# An antibody Fv against the Pam3 plug gp18 domain-containing protein

The surface covered by this antibody Fv consists of several β-strands, neighboring loops and both ends of the target chain. It belongs to the cyanophage baseplate Pam3 plug gp18 domain-containing protein from Photorhabdus, and it mixes nonpolar side chains with exposed backbone and polar groups.

Target sequence: MAGIVEIPLSPINQQFDVQLDGINYKMKLIWRDIAGWILDIMTSDSEPIVTGLPLIFGANLLEQYRHLGFNGSLIFYGDINQEKPLRSNLGEEDKLYFITN

Starting Fv: VH: QVQLVQSGAEVKKPGASVKVSCKASGYTSPVYLMHWVRQAPGQGLEWMGYILPPVGLTNYHQNFKDRVTMTRDTSISTAYMELSRLRSDDTAVYYCARGGVRKPGEKQDEPWGQGTTVTVSS VL: DIVMSQSPSSLSASVGDRVTITCKSSQSLLNENLGKNRLAWYQQKPGKSPKLLIYWGSNLASGVPDRFSGSGSGTDFTLTISSLQPEDFATYYCQQYYDGTTFGQGTKLEIK

Binder residues carry H: for the heavy chain or L: for the light chain, while target residues have no prefix. Numbering runs sequentially along each chain. Every structure and outcome here comes from computer prediction, and none from an assay. Each trial modifies the running best, initially the starting Fv, and only improvements are carried forward.

## Trial 1: H:p.Leu33Tyr

H:p.Leu33Tyr, in CDR-H1, is predicted to impair binding. The leucine rests against target Gly3, Ile4 and Ile99. A rigid aromatic ring may fit poorly there, but the variant's modelled placement is too uncertain to establish a cause.

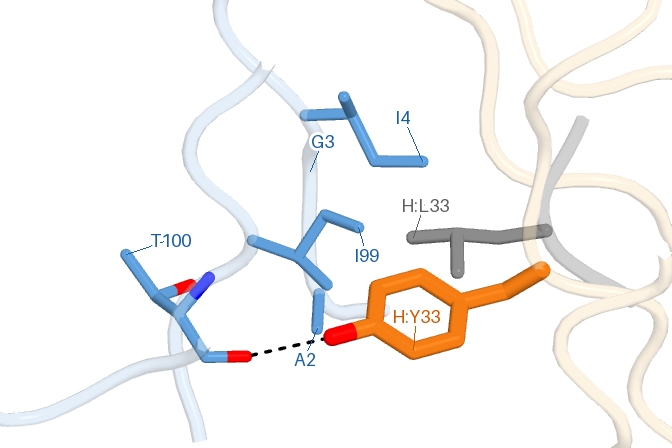
H:p.Leu33Tyr, with the old side chain gray, the new one orange, and target Ala2, Gly3, Ile4, Ile99 and Thr100 blue. These views use one predicted model apiece and draw its polar contacts as dashes; some don't hold up in repeat predictions, and the text doesn't count them.

## Trial 2: H:p.Tyr50Ser and L:p.Glu32Phe

With H:p.Tyr50Ser in CDR-H2 and L:p.Glu32Phe in CDR-L1, predicted binding is essentially unchanged. Serine gives up the tyrosine's contact with Ile99, and neither light-chain residue steadily engages the target. New hydrogen bonds from H:Gly100 and H:Gln108 to the target backbone may compensate.

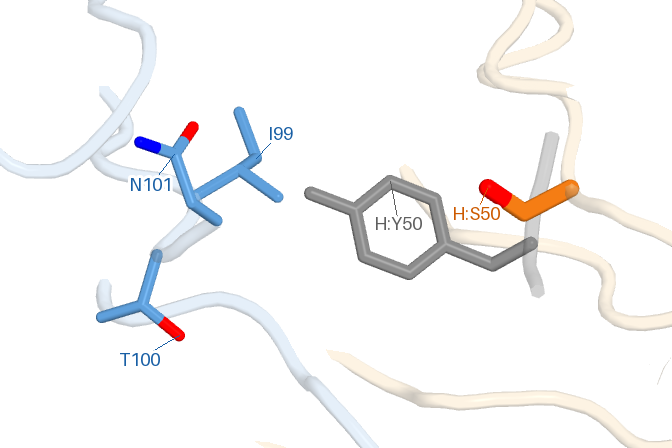
H:p.Tyr50Ser beside target Ile99, Thr100 and Asn101.

## Trial 3: L:p.Tyr98Phe

The CDR-L3 substitution L:p.Tyr98Phe is computed to be neutral. Tyrosine only grazes Asp21 and phenylalanine makes no lasting contact, so the hydroxyl appears to contribute little.

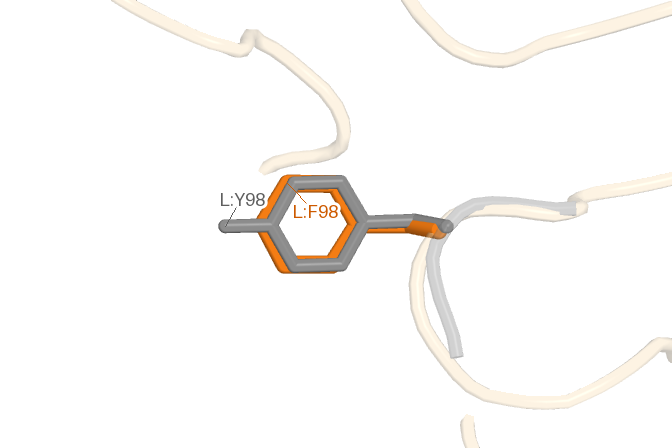
L:p.Tyr98Phe, with the old binder superimposed on the new pose.

## Trial 4: H:p.Leu57Val

Predicted affinity stays about level with H:p.Leu57Val in CDR-H2. Leucine brushes Ser73, Ile75 and Ile99, which the shorter valine no longer reliably reaches, while H:Arg102 gains a backbone hydrogen bond with Glu6. The leucine's marginal contacts seem dispensable.

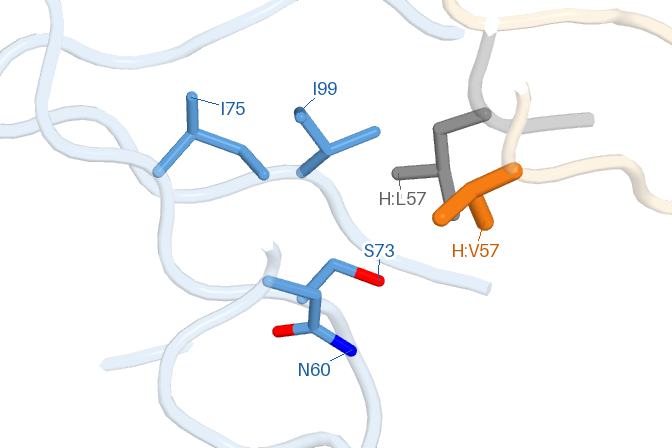
H:p.Leu57Val with target Asn60, Ser73, Ile75 and Ile99.

## Trial 5: H:p.Val31Ile and H:p.Leu33Met

The CDR-H1 pair H:p.Val31Ile and H:p.Leu33Met roughly matches the running best in silico. H:Ile31 keeps the valine's contact with Tyr97 but trades Tyr77 for Ile75. H:Met33 keeps Gly3 and Ile4 but trades Ile99 for Ala2. Both remain nonpolar, and together they seem to redistribute the packing without improving it.

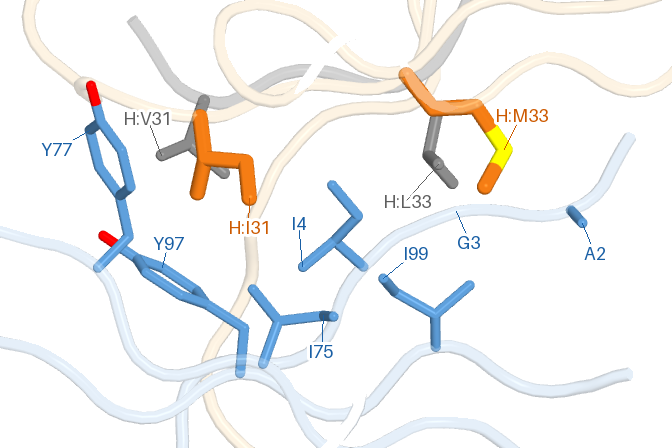
H:p.Val31Ile and H:p.Leu33Met among target Ala2, Gly3, Ile4, Ile75, Tyr77, Tyr97 and Ile99.

## Trial 6: H:p.Gly99Val and L:p.Leu34Asn

Combining H:p.Gly99Val in CDR-H3 with L:p.Leu34Asn in CDR-L1 is predicted to improve binding greatly, and both enter the running best. H:Gly99 has no stable target contact, whereas valine lies against Gly3. On the light chain, leucine's faint contact with Gln19 gives way to asparagine resting on Gly22.

Both new partners are glycines, whose lack of a side chain leaves the backbone open to close approach. Covering them plausibly tightens the fit, although neither substitution can be credited separately.

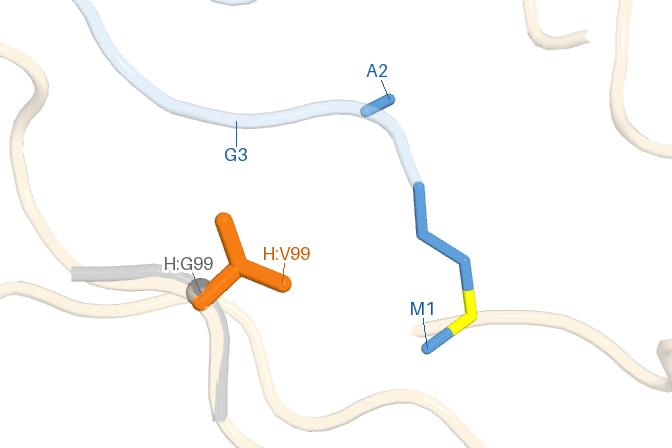
H:p.Gly99Val beside target Met1, Ala2 and Gly3.

## Trial 7: H:p.Tyr32Phe

H:p.Tyr32Phe in CDR-H1 is computed to be favorable and is carried forward. Either ring only skims Ile4, so direct contact does not explain the gain. Removing the hydroxyl may let nearby loops settle differently: H:Val101 now meets Val5, while H:Leu52 leaves Ile99 and H:Val99 leaves Gly3.

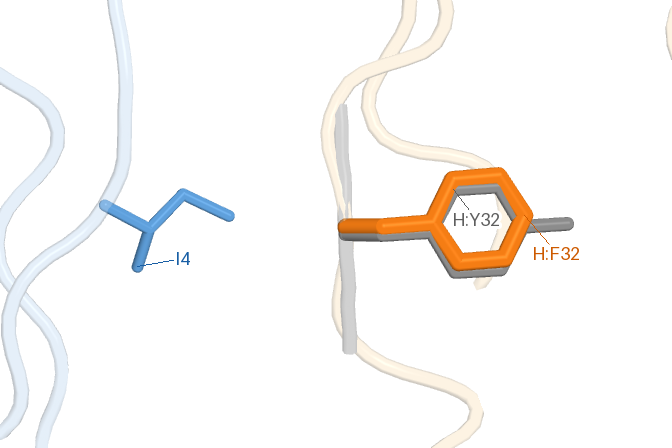
H:p.Tyr32Phe near target Ile4.

## Trial 8: H:p.Leu57Lys

With H:p.Leu57Lys in CDR-H2, predicted affinity is much lower. Of leucine's light contacts with Ser73, Ile75 and Ile99, lysine retains only the first. H:Arg102 and H:Glu110 also lose hold of Met1, and H:Val101 of Val5, although H:Leu52 and H:Val99 regain their earlier partners. Since valine is tolerated here in the starting Fv, the likelier problem is a long, charged side chain beside nonpolar surface, rather than the absence of leucine.

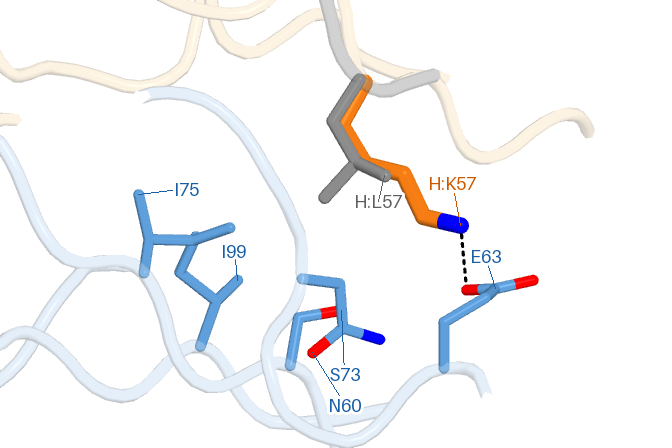
H:p.Leu57Lys with target Asn60, Glu63, Ser73, Ile75 and Ile99.

## Trial 9: L:p.Tyr97His

The CDR-L3 variant L:p.Tyr97His outperforms the running best in silico and replaces it. Both rings sit against Met1. Elsewhere, L:Arg38 gains packing with Asn101, and H:Val31 parts from Ile4. The smaller ring may suit the space around the target's chain ends, but the contacts leave the cause open.

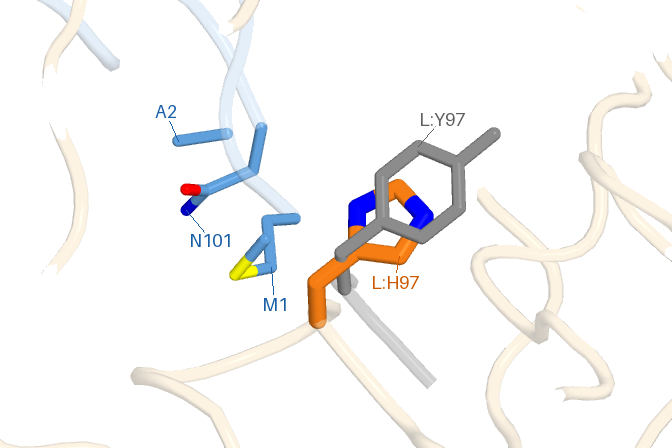
L:p.Tyr97His beside target Met1, Ala2 and Asn101.

## Trial 10: H:p.Arg102Glu

After H:p.Arg102Glu in CDR-H3, predicted binding is reduced. Arginine hydrogen-bonds to the Met1 backbone and covers Gly3, whereas glutamate does neither and lies against Val5. The main-chain hydrogen bond with Ile4 survives, but H:Leu33 and H:Tyr50 lose Ala2. Replacing a positive hydrogen-bond donor with a negative acceptor probably costs more than new packing by H:Val99 and H:Val101 restores.

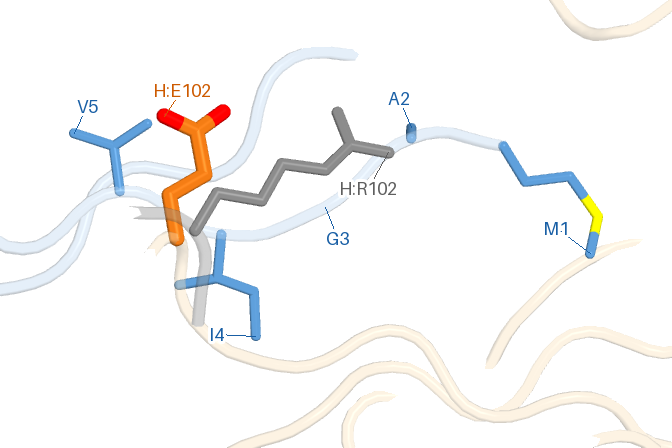
H:p.Arg102Glu along target Met1 through Val5.

## Trial 11: H:p.Pro54Ile

H:p.Pro54Ile in CDR-H2 leaves predicted binding about the same. Both residues present a nonpolar surface to Tyr77, suggesting that proline's ring is not essential. Added contacts from H:Val31 and H:Val101 to Ile4 bring no evident benefit.

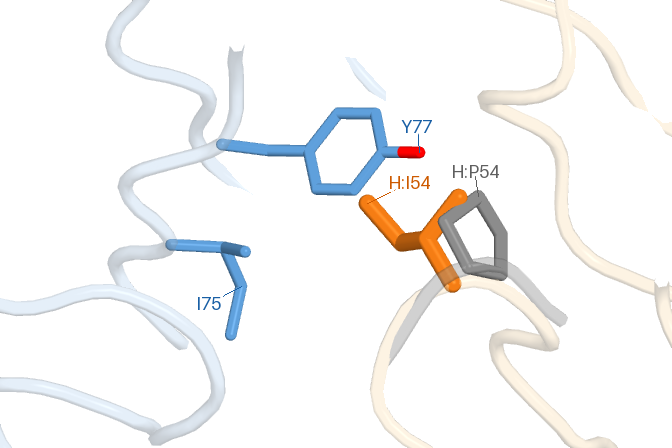
H:p.Pro54Ile beside target Ile75 and Tyr77.

## Trial 12: H:p.Gly100Tyr

The CDR-H3 substitution H:p.Gly100Tyr is computed to be unfavorable. Like glycine, tyrosine scarcely reaches Ile4. Meanwhile H:Arg102 lifts off Gly3, and L:Asn31 loses a hydrogen bond to Asp21. The loop may rely on glycine's small size or backbone freedom.

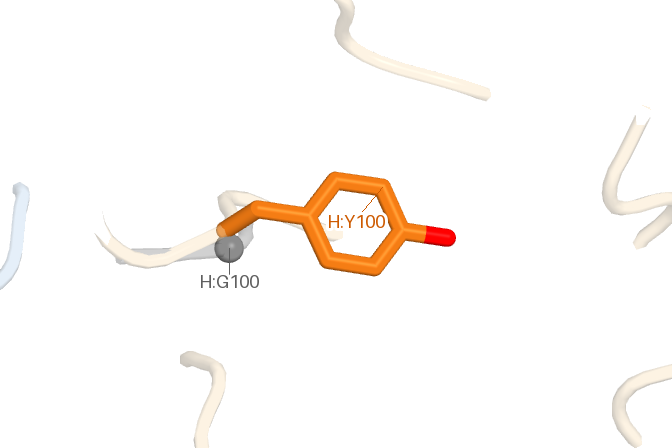
H:p.Gly100Tyr, with no target residue near enough to be drawn.

## Trial 13: L:p.Asn33Tyr and L:p.Gln95Val

Together, L:p.Asn33Tyr in CDR-L1 and L:p.Gln95Val in CDR-L3 are predicted to impair binding severely. Tyrosine preserves the asparagine's contacts with Gly22 and Ile23. Valine, short and nonpolar, loses both the glutamine's packing against Met1 and its hydrogen bond to that residue's backbone. H:Arg102 also leaves Gly3. The loss at Met1 is the likelier cause, but the paired trial cannot isolate it.

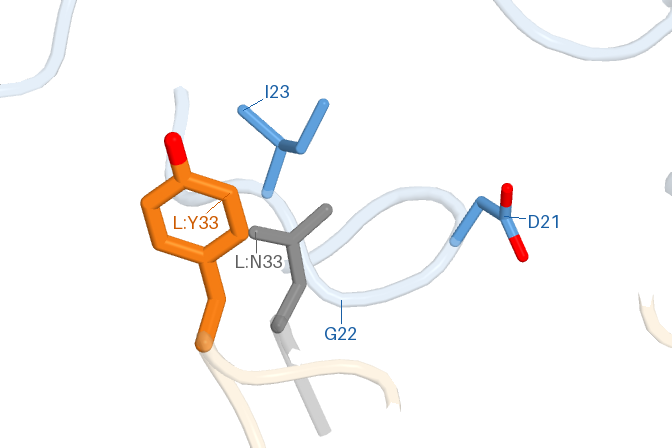
L:p.Asn33Tyr beside target Asp21, Gly22 and Ile23.

## Trial 14: L:p.Tyr98Val

Predicted affinity is little altered by L:p.Tyr98Val in CDR-L3. Both side chains make only glancing contact with Asn101. L:Arg38 loses its salt bridge with Asp21 and its hydrogen bond to the Asn101 backbone, at no apparent cost.

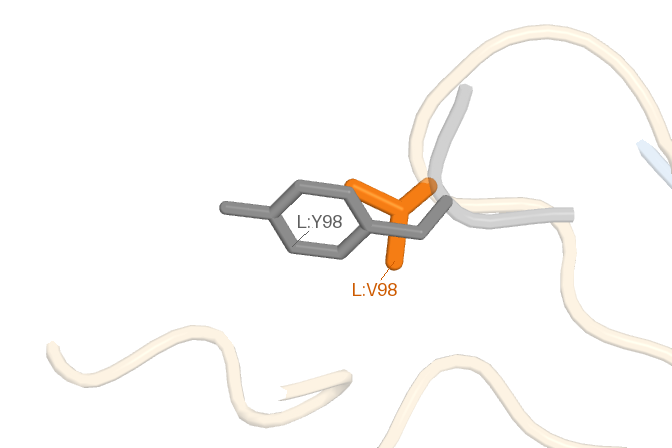
L:p.Tyr98Val, with no target residue in drawing range.

## Trial 15: H:p.Leu33Arg

The CDR-H1 variant H:p.Leu33Arg underperforms in silico by a wide margin. In the running best, leucine nestles among Ala2, Gly3, Ile4 and Ile99. Arginine keeps only Ile4 of these and adds a hydrogen bond to the Thr100 backbone. H:His35 and H:Tyr50 both disengage from Ala2, though some packing is gained elsewhere. Given the earlier tyrosine and methionine variants, this site seems to accept a medium-sized nonpolar side chain and to resist charge or aromatic bulk.

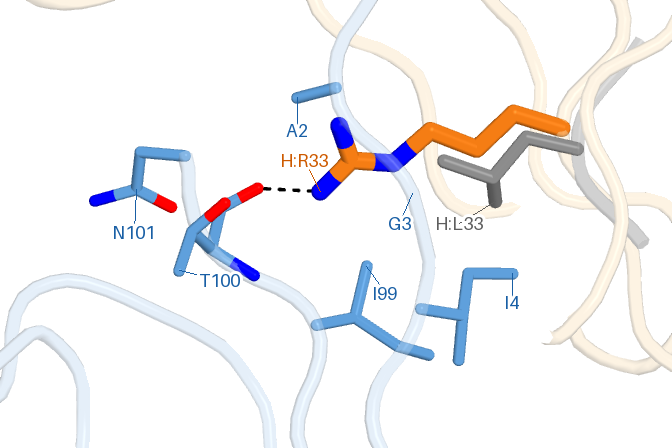
H:p.Leu33Arg among target Ala2, Gly3, Ile4, Ile99, Thr100 and Asn101.

## Trial 16: L:p.Arg38Asn

With L:p.Arg38Asn in CDR-L1, predicted binding is effectively unchanged. Arginine forms a salt bridge with Asp21 and both packs against and hydrogen-bonds to Asn101, while asparagine merely brushes Asn101. Polar interactions often repay little more than the cost of displacing water, which may be the case here.

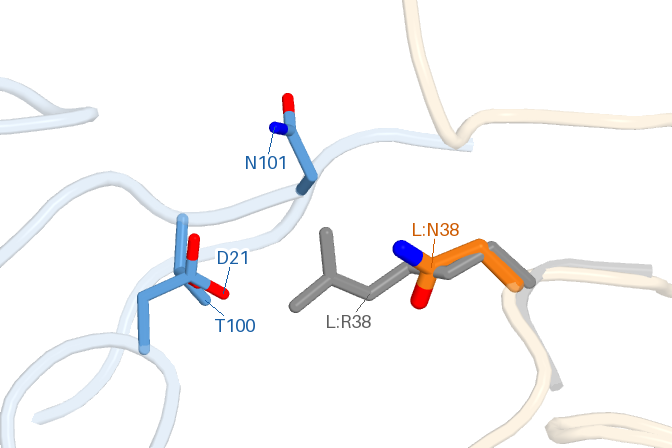
L:p.Arg38Asn near target Asp21, Thr100 and Asn101.

## The design with H:p.Tyr32Phe, H:p.Gly99Val, L:p.Leu34Asn and L:p.Tyr97His

The variant from trial 9 ranks highest overall. Its predicted affinity is far higher than that of the starting Fv, and its interface is modelled with confidence.

Final Fv: VH: QVQLVQSGAEVKKPGASVKVSCKASGYTSPVFLMHWVRQAPGQGLEWMGYILPPVGLTNYHQNFKDRVTMTRDTSISTAYMELSRLRSDDTAVYYCARVGVRKPGEKQDEPWGQGTTVTVSS VL: DIVMSQSPSSLSASVGDRVTITCKSSQSLLNENNGKNRLAWYQQKPGKSPKLLIYWGSNLASGVPDRFSGSGSGTDFTLTISSLQPEDFATYYCQQHYDGTTFGQGTKLEIK

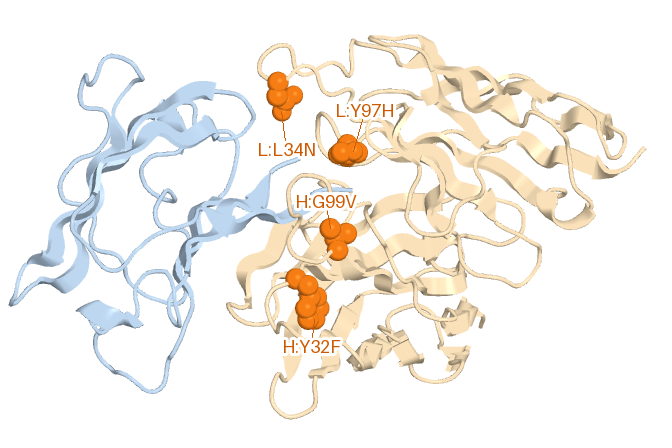
The final complex, with the target pale blue, the binder pale orange and the side chains that differ from the start as orange spheres.

## What the target wants from a binder

The predictions favor a binder that encloses the target's N-terminal segment. L:Gln95, L:His97, H:His35, H:Glu110 and H:Trp112 surround Met1, while L:Gln95, H:His35 and H:Arg102 hydrogen-bond to the segment's backbone. A medium-sized nonpolar residue at H:33 spans Ala2 to Ile4, and H:Val31, H:Leu52, H:Pro54 and H:Val101 extend the nonpolar cover over Val5, Ile75, Tyr77 and Tyr97.

They also favor phenylalanine at H:32, histidine at L:97, glycine at H:100, and valine at H:99 together with asparagine at L:34. There is more latitude at H:54, L:38 and L:98, and the Asp21 salt bridge appears optional.

The computed results argue against tyrosine or arginine at H:33, lysine at H:57, tyrosine at H:100, glutamate at H:102, and the pairing of L:Tyr33 with L:Val95. Broadly, they favor keeping charge away from the nonpolar strand surface and preserving the hydrogen bonds to the target's first few residues.